The target is a SPOR domain-containing protein from Conchiformibius.

Target sequence: MKKSVYALLLAMCSTIVCAAGQSTAVENDYENQGSFVIQSGAFADPMLADAQAGRVSLFGVPSTVVTRQRADGNFVRVVRSKRMKQKEAEALAERLFKEHSVSAMVIAD

Starting minibinder sequence: SERERRKRILTESFRKAMGERGPEYEKKFKELLKEIKSKSQVPRKVNEFMKELGLPDENLKQQLKTALEDLLD

The predicted pose of the binder on its target:
């Protein structure tokens, strides 16, 4: 289990970095961003949206606030991550829910 | 169709966010999607849906409204 395990882990680590996305996603990482975002909040109050964006960013899901004006003149502030691959978005959204009690949704973008 | 793909992804995301009761809530969410025919119905139907399920999460409610409005264009 000694030095041979080390060499095997390094090979798996390299393969995991490539293989987790390599078979499909690594080939497309630079030219084809993931098509999914994590939506972790939607608020009328901009202070609540800013707080949520900061909180989920600290939890490892860098997010920003997108402000929308509805036709009636009211505003909604939506907390969204950058685009990412589906499995990454699903894993991070699950972590936000289970570890931080954040009601997050994966949105196809 | 792109809209159907977005519906499936949204439904699955909602189911996963609901934890162990996900399968039960997923069925009700699919019923909600069938009832909504226009963007104008979204606020009321989502309010009723969240109230019926006993989900007092205002953040999630607003998120669903936004997602469903985008879905229906």
């Amino acid at each position: 289990m000694k030095k041979s395990v080390y060499a095997l882990l390094l090979a798996m680590c390299s393969t995991i970095v490539c293989a987790a996305g390599q078979s499909t996603a690594v080939e497309n990482d630079y030219e084809n961003q993931g098509s999914f975002v994590i939506q972790s909040g939607a608020f009328a109050d901009p202070m609540l949206a800013d707080a949520q964006a900061g909180r989920v960013s600290l939890f490892g899901v860098p997010s920003t606030v997108v402000t929308r004006q509805r036709a009636d003149g009211n505003f909604v502030r939506v907390v969204r991550s950058k685009r990412m691959k589906q499995k990454e978005a699903e894993a991070l959204a699950e972590r936000l829910f289970k570890e931080h009690s954040v009601s997050a949704m994966v949105i196809a973008d | 169709s792109e809209r159907e793909r977005r519906k499936r992804i949204l439904t699955e995301s909602f189911r996963k966010a609901m934890g162990e009761r996900g399968p039960e809530y997923e069925k009700k969410f699919k019923e909600l999607l069938k009832e909504i025919k226009s963007k104008s119905q979204v606020p009321r139907k989502v309010n009723e849906f969240m109230k019926e399920l006993g989900l007092p999460d205002e953040n999630l409610k607003q998120q669903l409204k936004t997602a469903l409005e985008d879905l229906l264009d």

Every structure and every effect on binding described here is a computational prediction, and none has been measured.

The first candidate is Ala67Lys, in the binder's fourth helix, where alanine only grazes the target's Ile107. Swapping in lysine is predicted to leave a far weaker binder, so the starting design remains the running best. No reliable pose emerges, but a long, positive side chain may fit poorly near the target's Arg68.

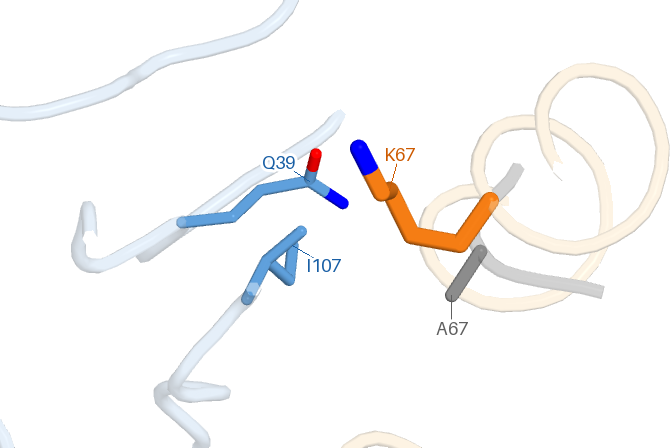
Ala67Lys beside target Gln39 and Ile107, with the old side chain gray, the new one orange and the target's residues blue. Dashes in these pictures mark polar contacts in a single prediction; only those that persist from model to model count as bonds in the text.

Next comes Leu10Lys + Gln63Asn. Leu10, in the first helix, rests on the target's Met105, while Gln63 lies along target residues Gln39 to Gly41 and hydrogen-bonds to Gln39 and the backbone of Ser103. Versus the running best, the pair is predicted to bind far worse. The model cannot place this binder with confidence; either the charge beside Met105 or the shorter amide could be responsible.

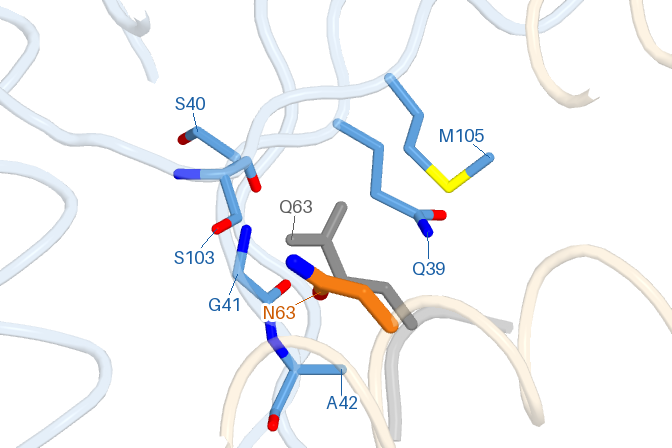
Gln63Asn, laid onto the earlier pose, near target Gln39 to Ala42, Ser103 and Met105.

Arg6Gln + Glu12Asp changes an arginine that brushes the target's Ala108 and a glutamate near the like-charged target Glu90. Predicted binding stays level, and neither mutation is kept. Gln6 settles against Ala108 and Asp12 has no steady partner. Easing the repulsion may offset losses elsewhere, including the binder's Lys16 salt bridge and Asp57 hydrogen bond.

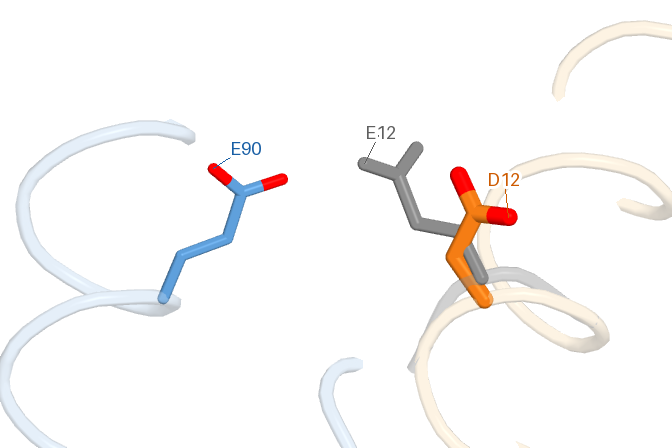
Glu12Asp beside target Glu90.

In Ile9Ala + Gln63Glu, the binder gives up an isoleucine lying on the target's Phe36 and Ala108, along with the glutamine bonded to target Gln39 and Ser103. The pair gives a modelled affinity that is compromised. Ala9 hardly reaches its neighbours, and Glu63 retains only its backbone hydrogen bond to Gln39. Both lost hydrophobic cover and a partly buried charge are plausible costs.

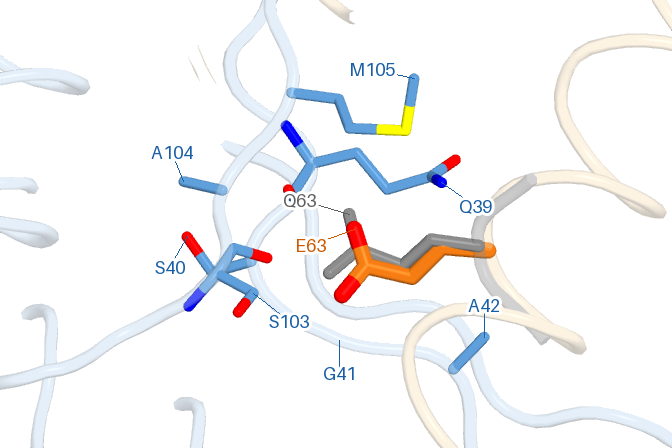
Gln63Glu near target Gln39 to Ala42 and Ser103 to Met105.

Gln63Leu alters that same hydrogen-bonding glutamine alone. The prediction is affinity-enhancing, and this becomes the running best. Leu63 makes no hydrogen bonds, but it covers the target's Gln39 to Gly41 and reaches Met105, while the binder's Thr66 now meets target Val78. Nonpolar packing can apparently stand in for polar bonds here, perhaps because leucine is easier to strip of water.

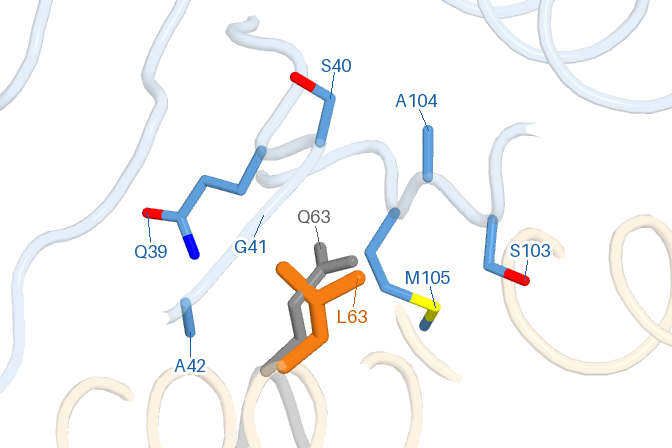
Gln63Leu near target Gln39 to Ala42 and Ser103 to Met105.

Asp57Leu replaces a binder loop residue that hydrogen-bonds to the target's Ser103. Swapping in leucine is expected to leave a weaker binder, and Asp57 stays. Leu57 finds no lasting contact. Besides the lost bond, the loop itself may matter, since aspartate often stabilizes turns and the starts of helices.

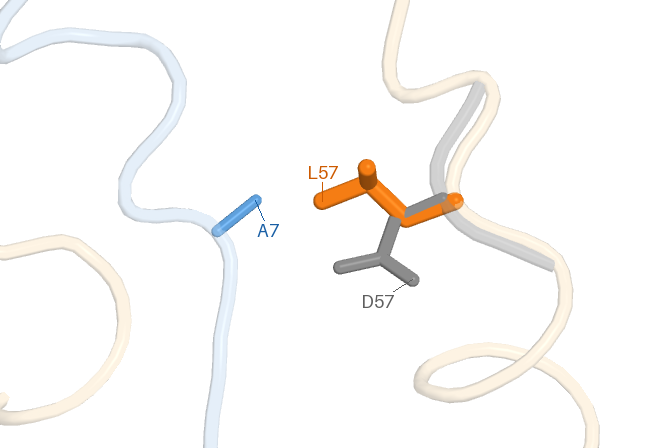
Asp57Leu, with the old binder laid onto the new pose and target Ala7 drawn.

Gln62Val removes a fourth-helix glutamine that sits on the target's Ala42 and hydrogen-bonds to its Arg70. Versus the running best, it is computed to bind far worse. Val62 touches target Ala42 and Val76, but Arg70 loses its hydrogen bonds to both position 62 and the binder's Thr66. This site probably wants a polar group, and valine is also a poor helix former.

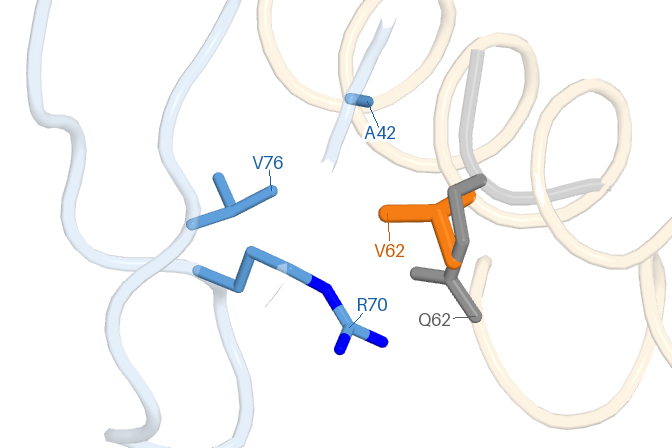
Gln62Val among target Ala42, Arg70 and Val76.

Phe14Trp + Lys16Arg enlarges two first-helix residues, one skimming the target's Met105 and the other salt-bridged to its Glu90. Predicted binding drops, and both are set aside. Trp14 still only skims Met105, whereas Arg16 keeps the salt bridge and adds packing. The contacts do not explain the decline.

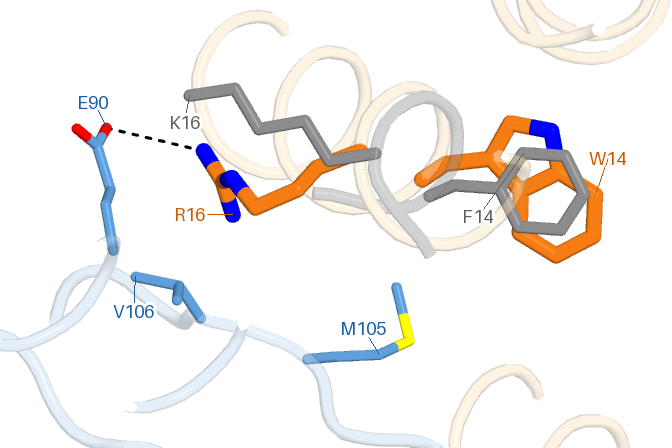
Lys16Arg and Phe14Trp near target Glu90, Met105 and Val106.

Asn59Ser + Thr66Val acts on the fourth helix, where Asn59 now just grazes the target's Phe43, and Thr66 bonds to target Arg70 while lying on Val78. Together they give a predicted affinity that is improved, and both join the running best. Ser59 hydrogen-bonds to the backbone of target Ala42 and rests against Phe43. Val66 keeps the Val78 contact with a wholly nonpolar side chain. Either the closer polar fit or the better hydrophobic match could account for the gain.

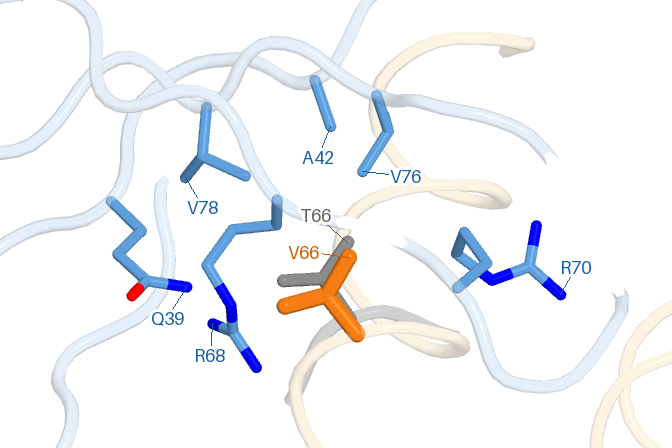
Thr66Val near target Gln39, Arg68, Arg70, Val76 and Val78.

Lys16His + Val66Trp replaces the lysine paired with the target's Glu90 and the valine on its Val78. The computed verdict is strongly affinity-reducing. His16 forms no salt bridge, and Trp66 spreads onto target Arg68 as the binder's Leu63 leaves target Ser40. The large ring may wedge the helix away, though the lost charge pair could also contribute.

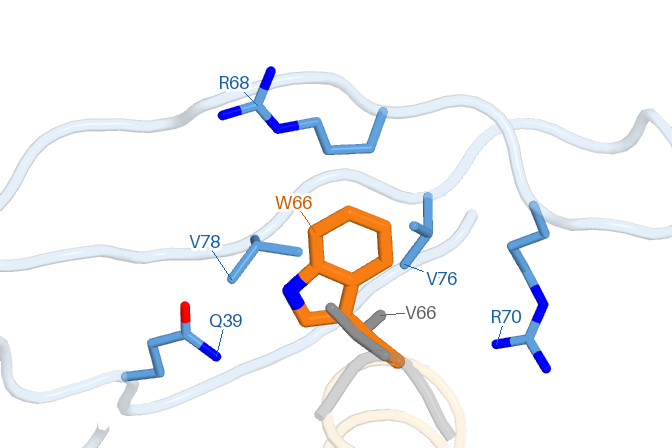
Val66Trp near target Gln39, Arg68, Arg70, Val76 and Val78.

Phe14Tyr + Ala67Glu changes a ring now resting on the target's Met105 and the alanine beside its Ile107. Swapping in the pair is predicted to leave a weaker binder. Tyr14 stays on Met105, and Glu67 gains a hydrogen bond to target Gln39, a salt bridge to Arg68 and packing on Ile107. However, the binder's Leu10 slips off Met105 and Asp57 loses its bond. Taken with the lysine result, this suggests little room at position 67, although Tyr14 may share the blame.

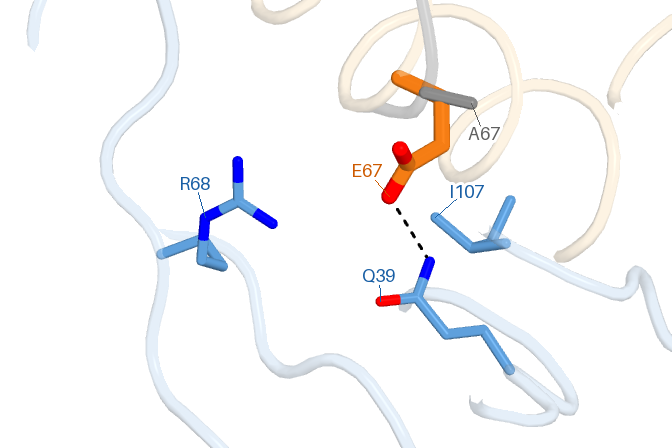
Ala67Glu among target Gln39, Arg68 and Ile107.

Leu63Gln + Lys65Ile reverts the leucine covering the target's Gln39 to Ala42 and removes a lysine lying against the like-charged target Arg70. Versus the running best, it is predicted to bind about equally well, and it is not adopted. Gln63 recovers its hydrogen bonds, while Ile65 hardly meets Arg70. Relief of repulsion may balance the loss of leucine, or the two residues at position 63 may be comparable in this setting.

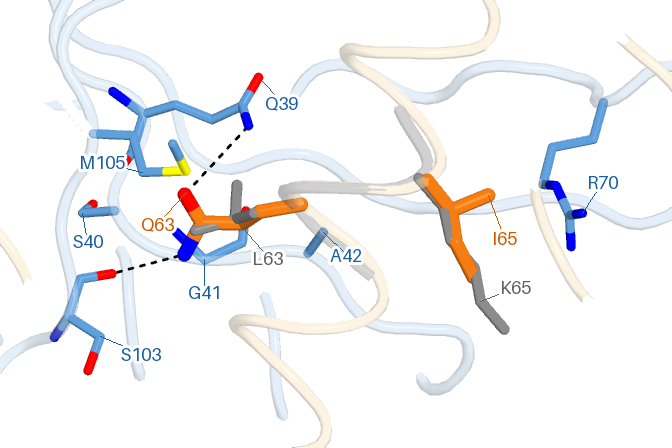
Leu63Gln and Lys65Ile near target Gln39 to Ala42, Arg70, Ser103 and Met105.

Arg5Gln + Arg6Met replaces two first-helix arginines, both brushing the target's Ala108 and Arg5 also its Phe36. Modelled binding drops. Gln5 has no consistent contact, and Met6 remains at the fringe of Ala108. Such small contact changes offer no clear explanation.

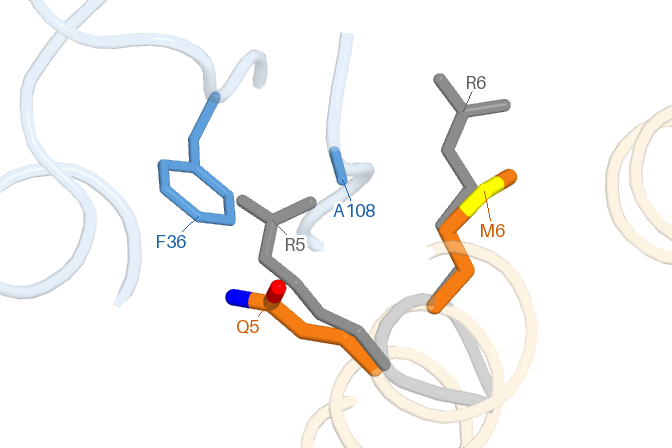
Arg5Gln and Arg6Met near target Phe36 and Ala108.

Lys65Ala + Glu69Arg alters two binder neighbours of the target's Arg70, the lysine that repels it and the glutamate that salt-bridges to it. The resulting predicted affinity is conserved, and the running best stands. Ala65 is out of contact, and Arg69 only grazes target Arg70 and Ala71. Losing a repulsion and an attraction may cancel out. The binder's Asp57 hydrogen bond also goes, so that bond seems dispensable.

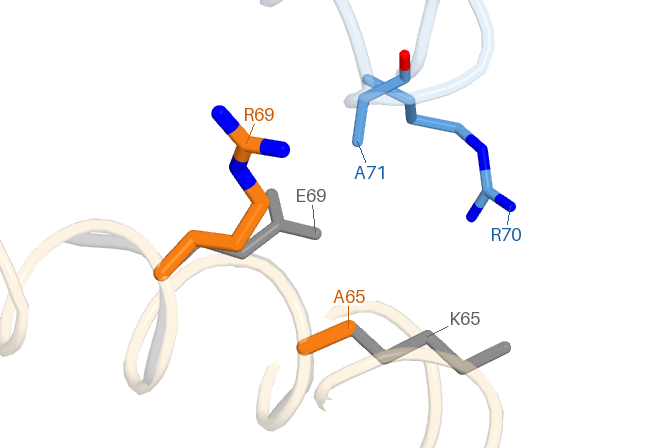
Glu69Arg and Lys65Ala near target Arg70 and Ala71.

In Ala17Val + Gln62Asn, the old alanine lightly touches the target's Phe97 and Ala104, and the glutamine contacts its Ala42 and Arg70. The pair is predicted to be affinity-enhancing and becomes the running best. Val17 reaches target Ser103, while Asn62 keeps a hydrogen bond to Arg70 and adds one to the backbone of Ala42. Unlike valine at position 62, asparagine preserves the amide, though better filling at position 17 could equally explain the gain.

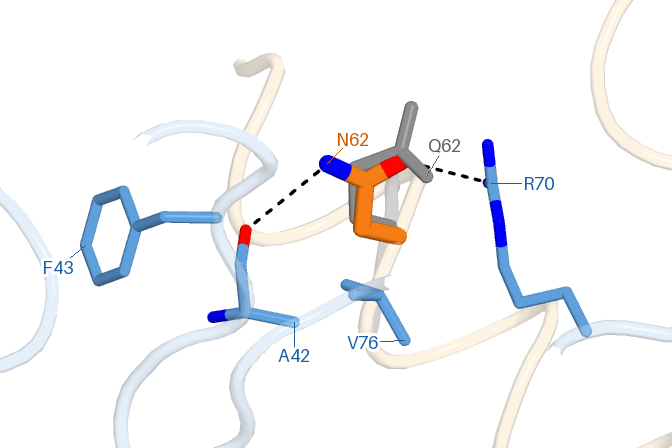
Gln62Asn among target Ala42, Phe43, Arg70 and Val76.

Leu63Met exchanges the leucine lying on the target's Gln39, Gly41, Ala42 and Met105. Swapping in methionine is expected to leave an equally good binder, and leucine is retained. Met63 covers target Gln39 to Ala42, while the binder's Leu64 picks up Met105. This surface seems to accept either nonpolar shape.

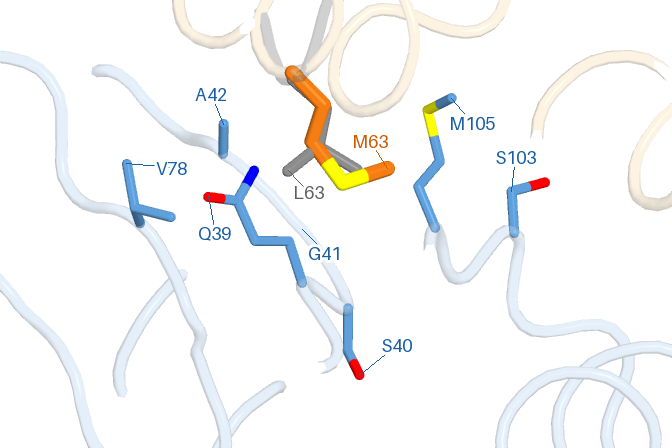
Leu63Met near target Gln39 to Ala42, Val78, Ser103 and Met105.

Arg5Phe + Lys65Ile replaces the arginine at the edge of the target's Phe36 and Ala108 and the lysine near its Arg70. Versus the running best, the pair is predicted to bind better, and both mutations are carried forward. Phe5 nestles among target Val26, Glu27, Tyr30, Phe36 and Ala108. The binder's Glu2 now hydrogen-bonds to target Tyr30, and its Arg8 pairs with target Glu27. The wider interface around the ring is a plausible cause, but Ile65 also removes a repulsion, and neither mutation is tested alone.

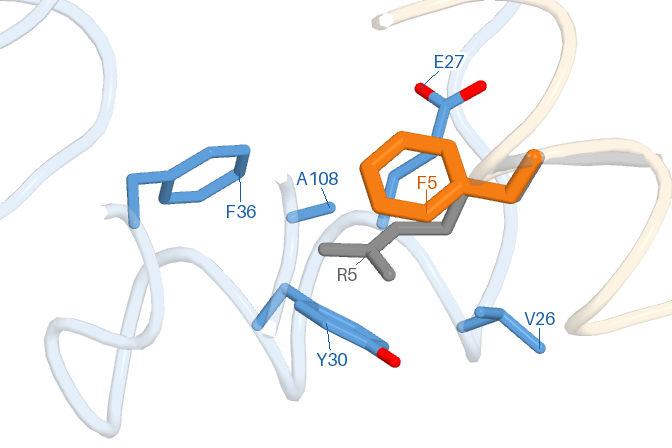
Arg5Phe, with the old binder laid onto the new pose, among target Val26, Glu27, Tyr30, Phe36 and Ala108.

Phe14Asp + Val66Glu puts acids in place of a ring skimming the target's Met105 and the valine on its Val78. Predicted binding drops sharply. The binder adopts a different pose, with Asp14 out of contact and Glu66 against target Val76 and Val78. A charge on that nonpolar patch is probably costly, and losing Phe14 may also unsettle the binder's fold.

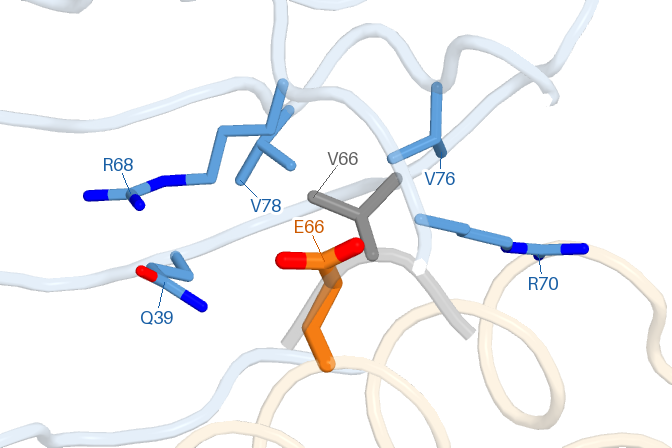
Val66Glu near target Gln39, Arg68, Arg70, Val76 and Val78.

Arg6Trp changes an arginine that lightly touches the target's Tyr30 and Ala108. Introduced into the binder, it gives a computed affinity that is severely compromised. Trp6 lies on Ala108, but the binder's Glu2 loses target Tyr30 and Phe5 loses target Val26. The bulky ring seems to disturb the neighbouring contacts.

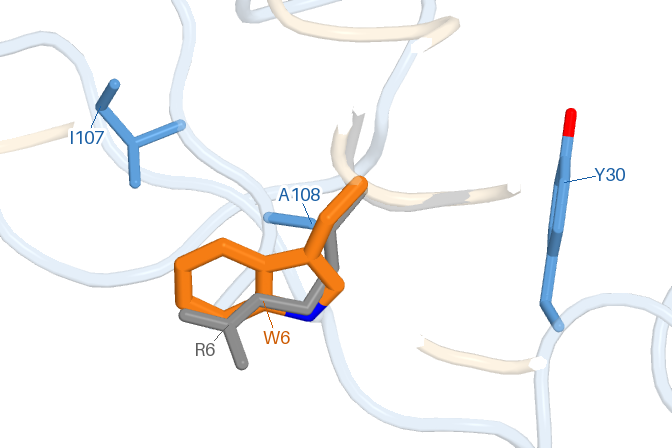
Arg6Trp near target Tyr30, Ile107 and Ala108.

The best design overall carries Arg5Phe + Ala17Val + Asn59Ser + Gln62Asn + Gln63Leu + Lys65Ile + Thr66Val. It has a confidently modelled interface and is predicted to bind far better than the starting design.

Final sequence: SEREFRKRILTESFRKVMGERGPEYEKKFKELLKEIKSKSQVPRKVNEFMKELGLPDESLKNLLIVALEDLLD

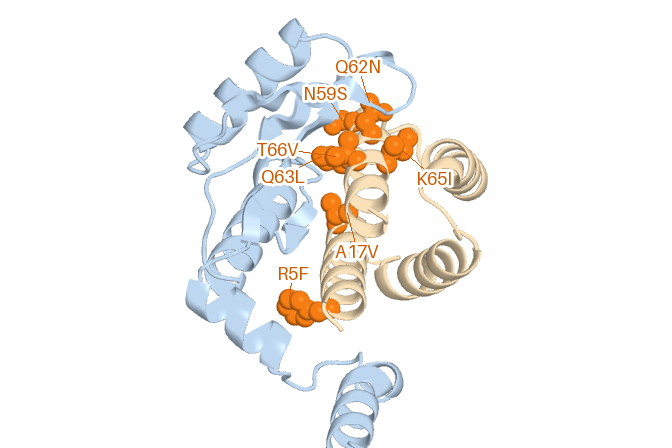
The final complex, with the target pale blue, the binder pale orange and the side chains that differ from the start as orange spheres.

The predictions favor a binder that grips this target with two helices. On the first, they favor an aromatic ring at position 5 and isoleucine at 9, covering the target's Phe36 and Ala108, with the ring extending to Val26 and Tyr30. The binder's Ser13 bonds to the backbone of target Val106, and a modest hydrophobe at 17 meets target Phe97 and Ser103.

On the fourth helix, they favor serine at 59 and an amide at 62, both bonding to the backbone of target Ala42. Leucine or methionine suits position 63, over target Gln39 to Ala42, beside Leu60 on target Met105. Valine suits 66, on target Val78. Acids at binder positions 69 and 70 complement the target's Arg70 and Arg68, and an uncharged residue at 65 avoids repulsion. Several of these preferences come from paired mutations and remain tentative.

The predictions most clearly disfavor tryptophan at 6, leucine at 57, valine at 62 and lysine at 67. Less certainly, they argue against bulk or charge at 66, glutamate at 63 or 67, and replacing Ile9, Leu10 or Phe14. Added contacts appear to help only when the neighbouring ones can largely stay in place.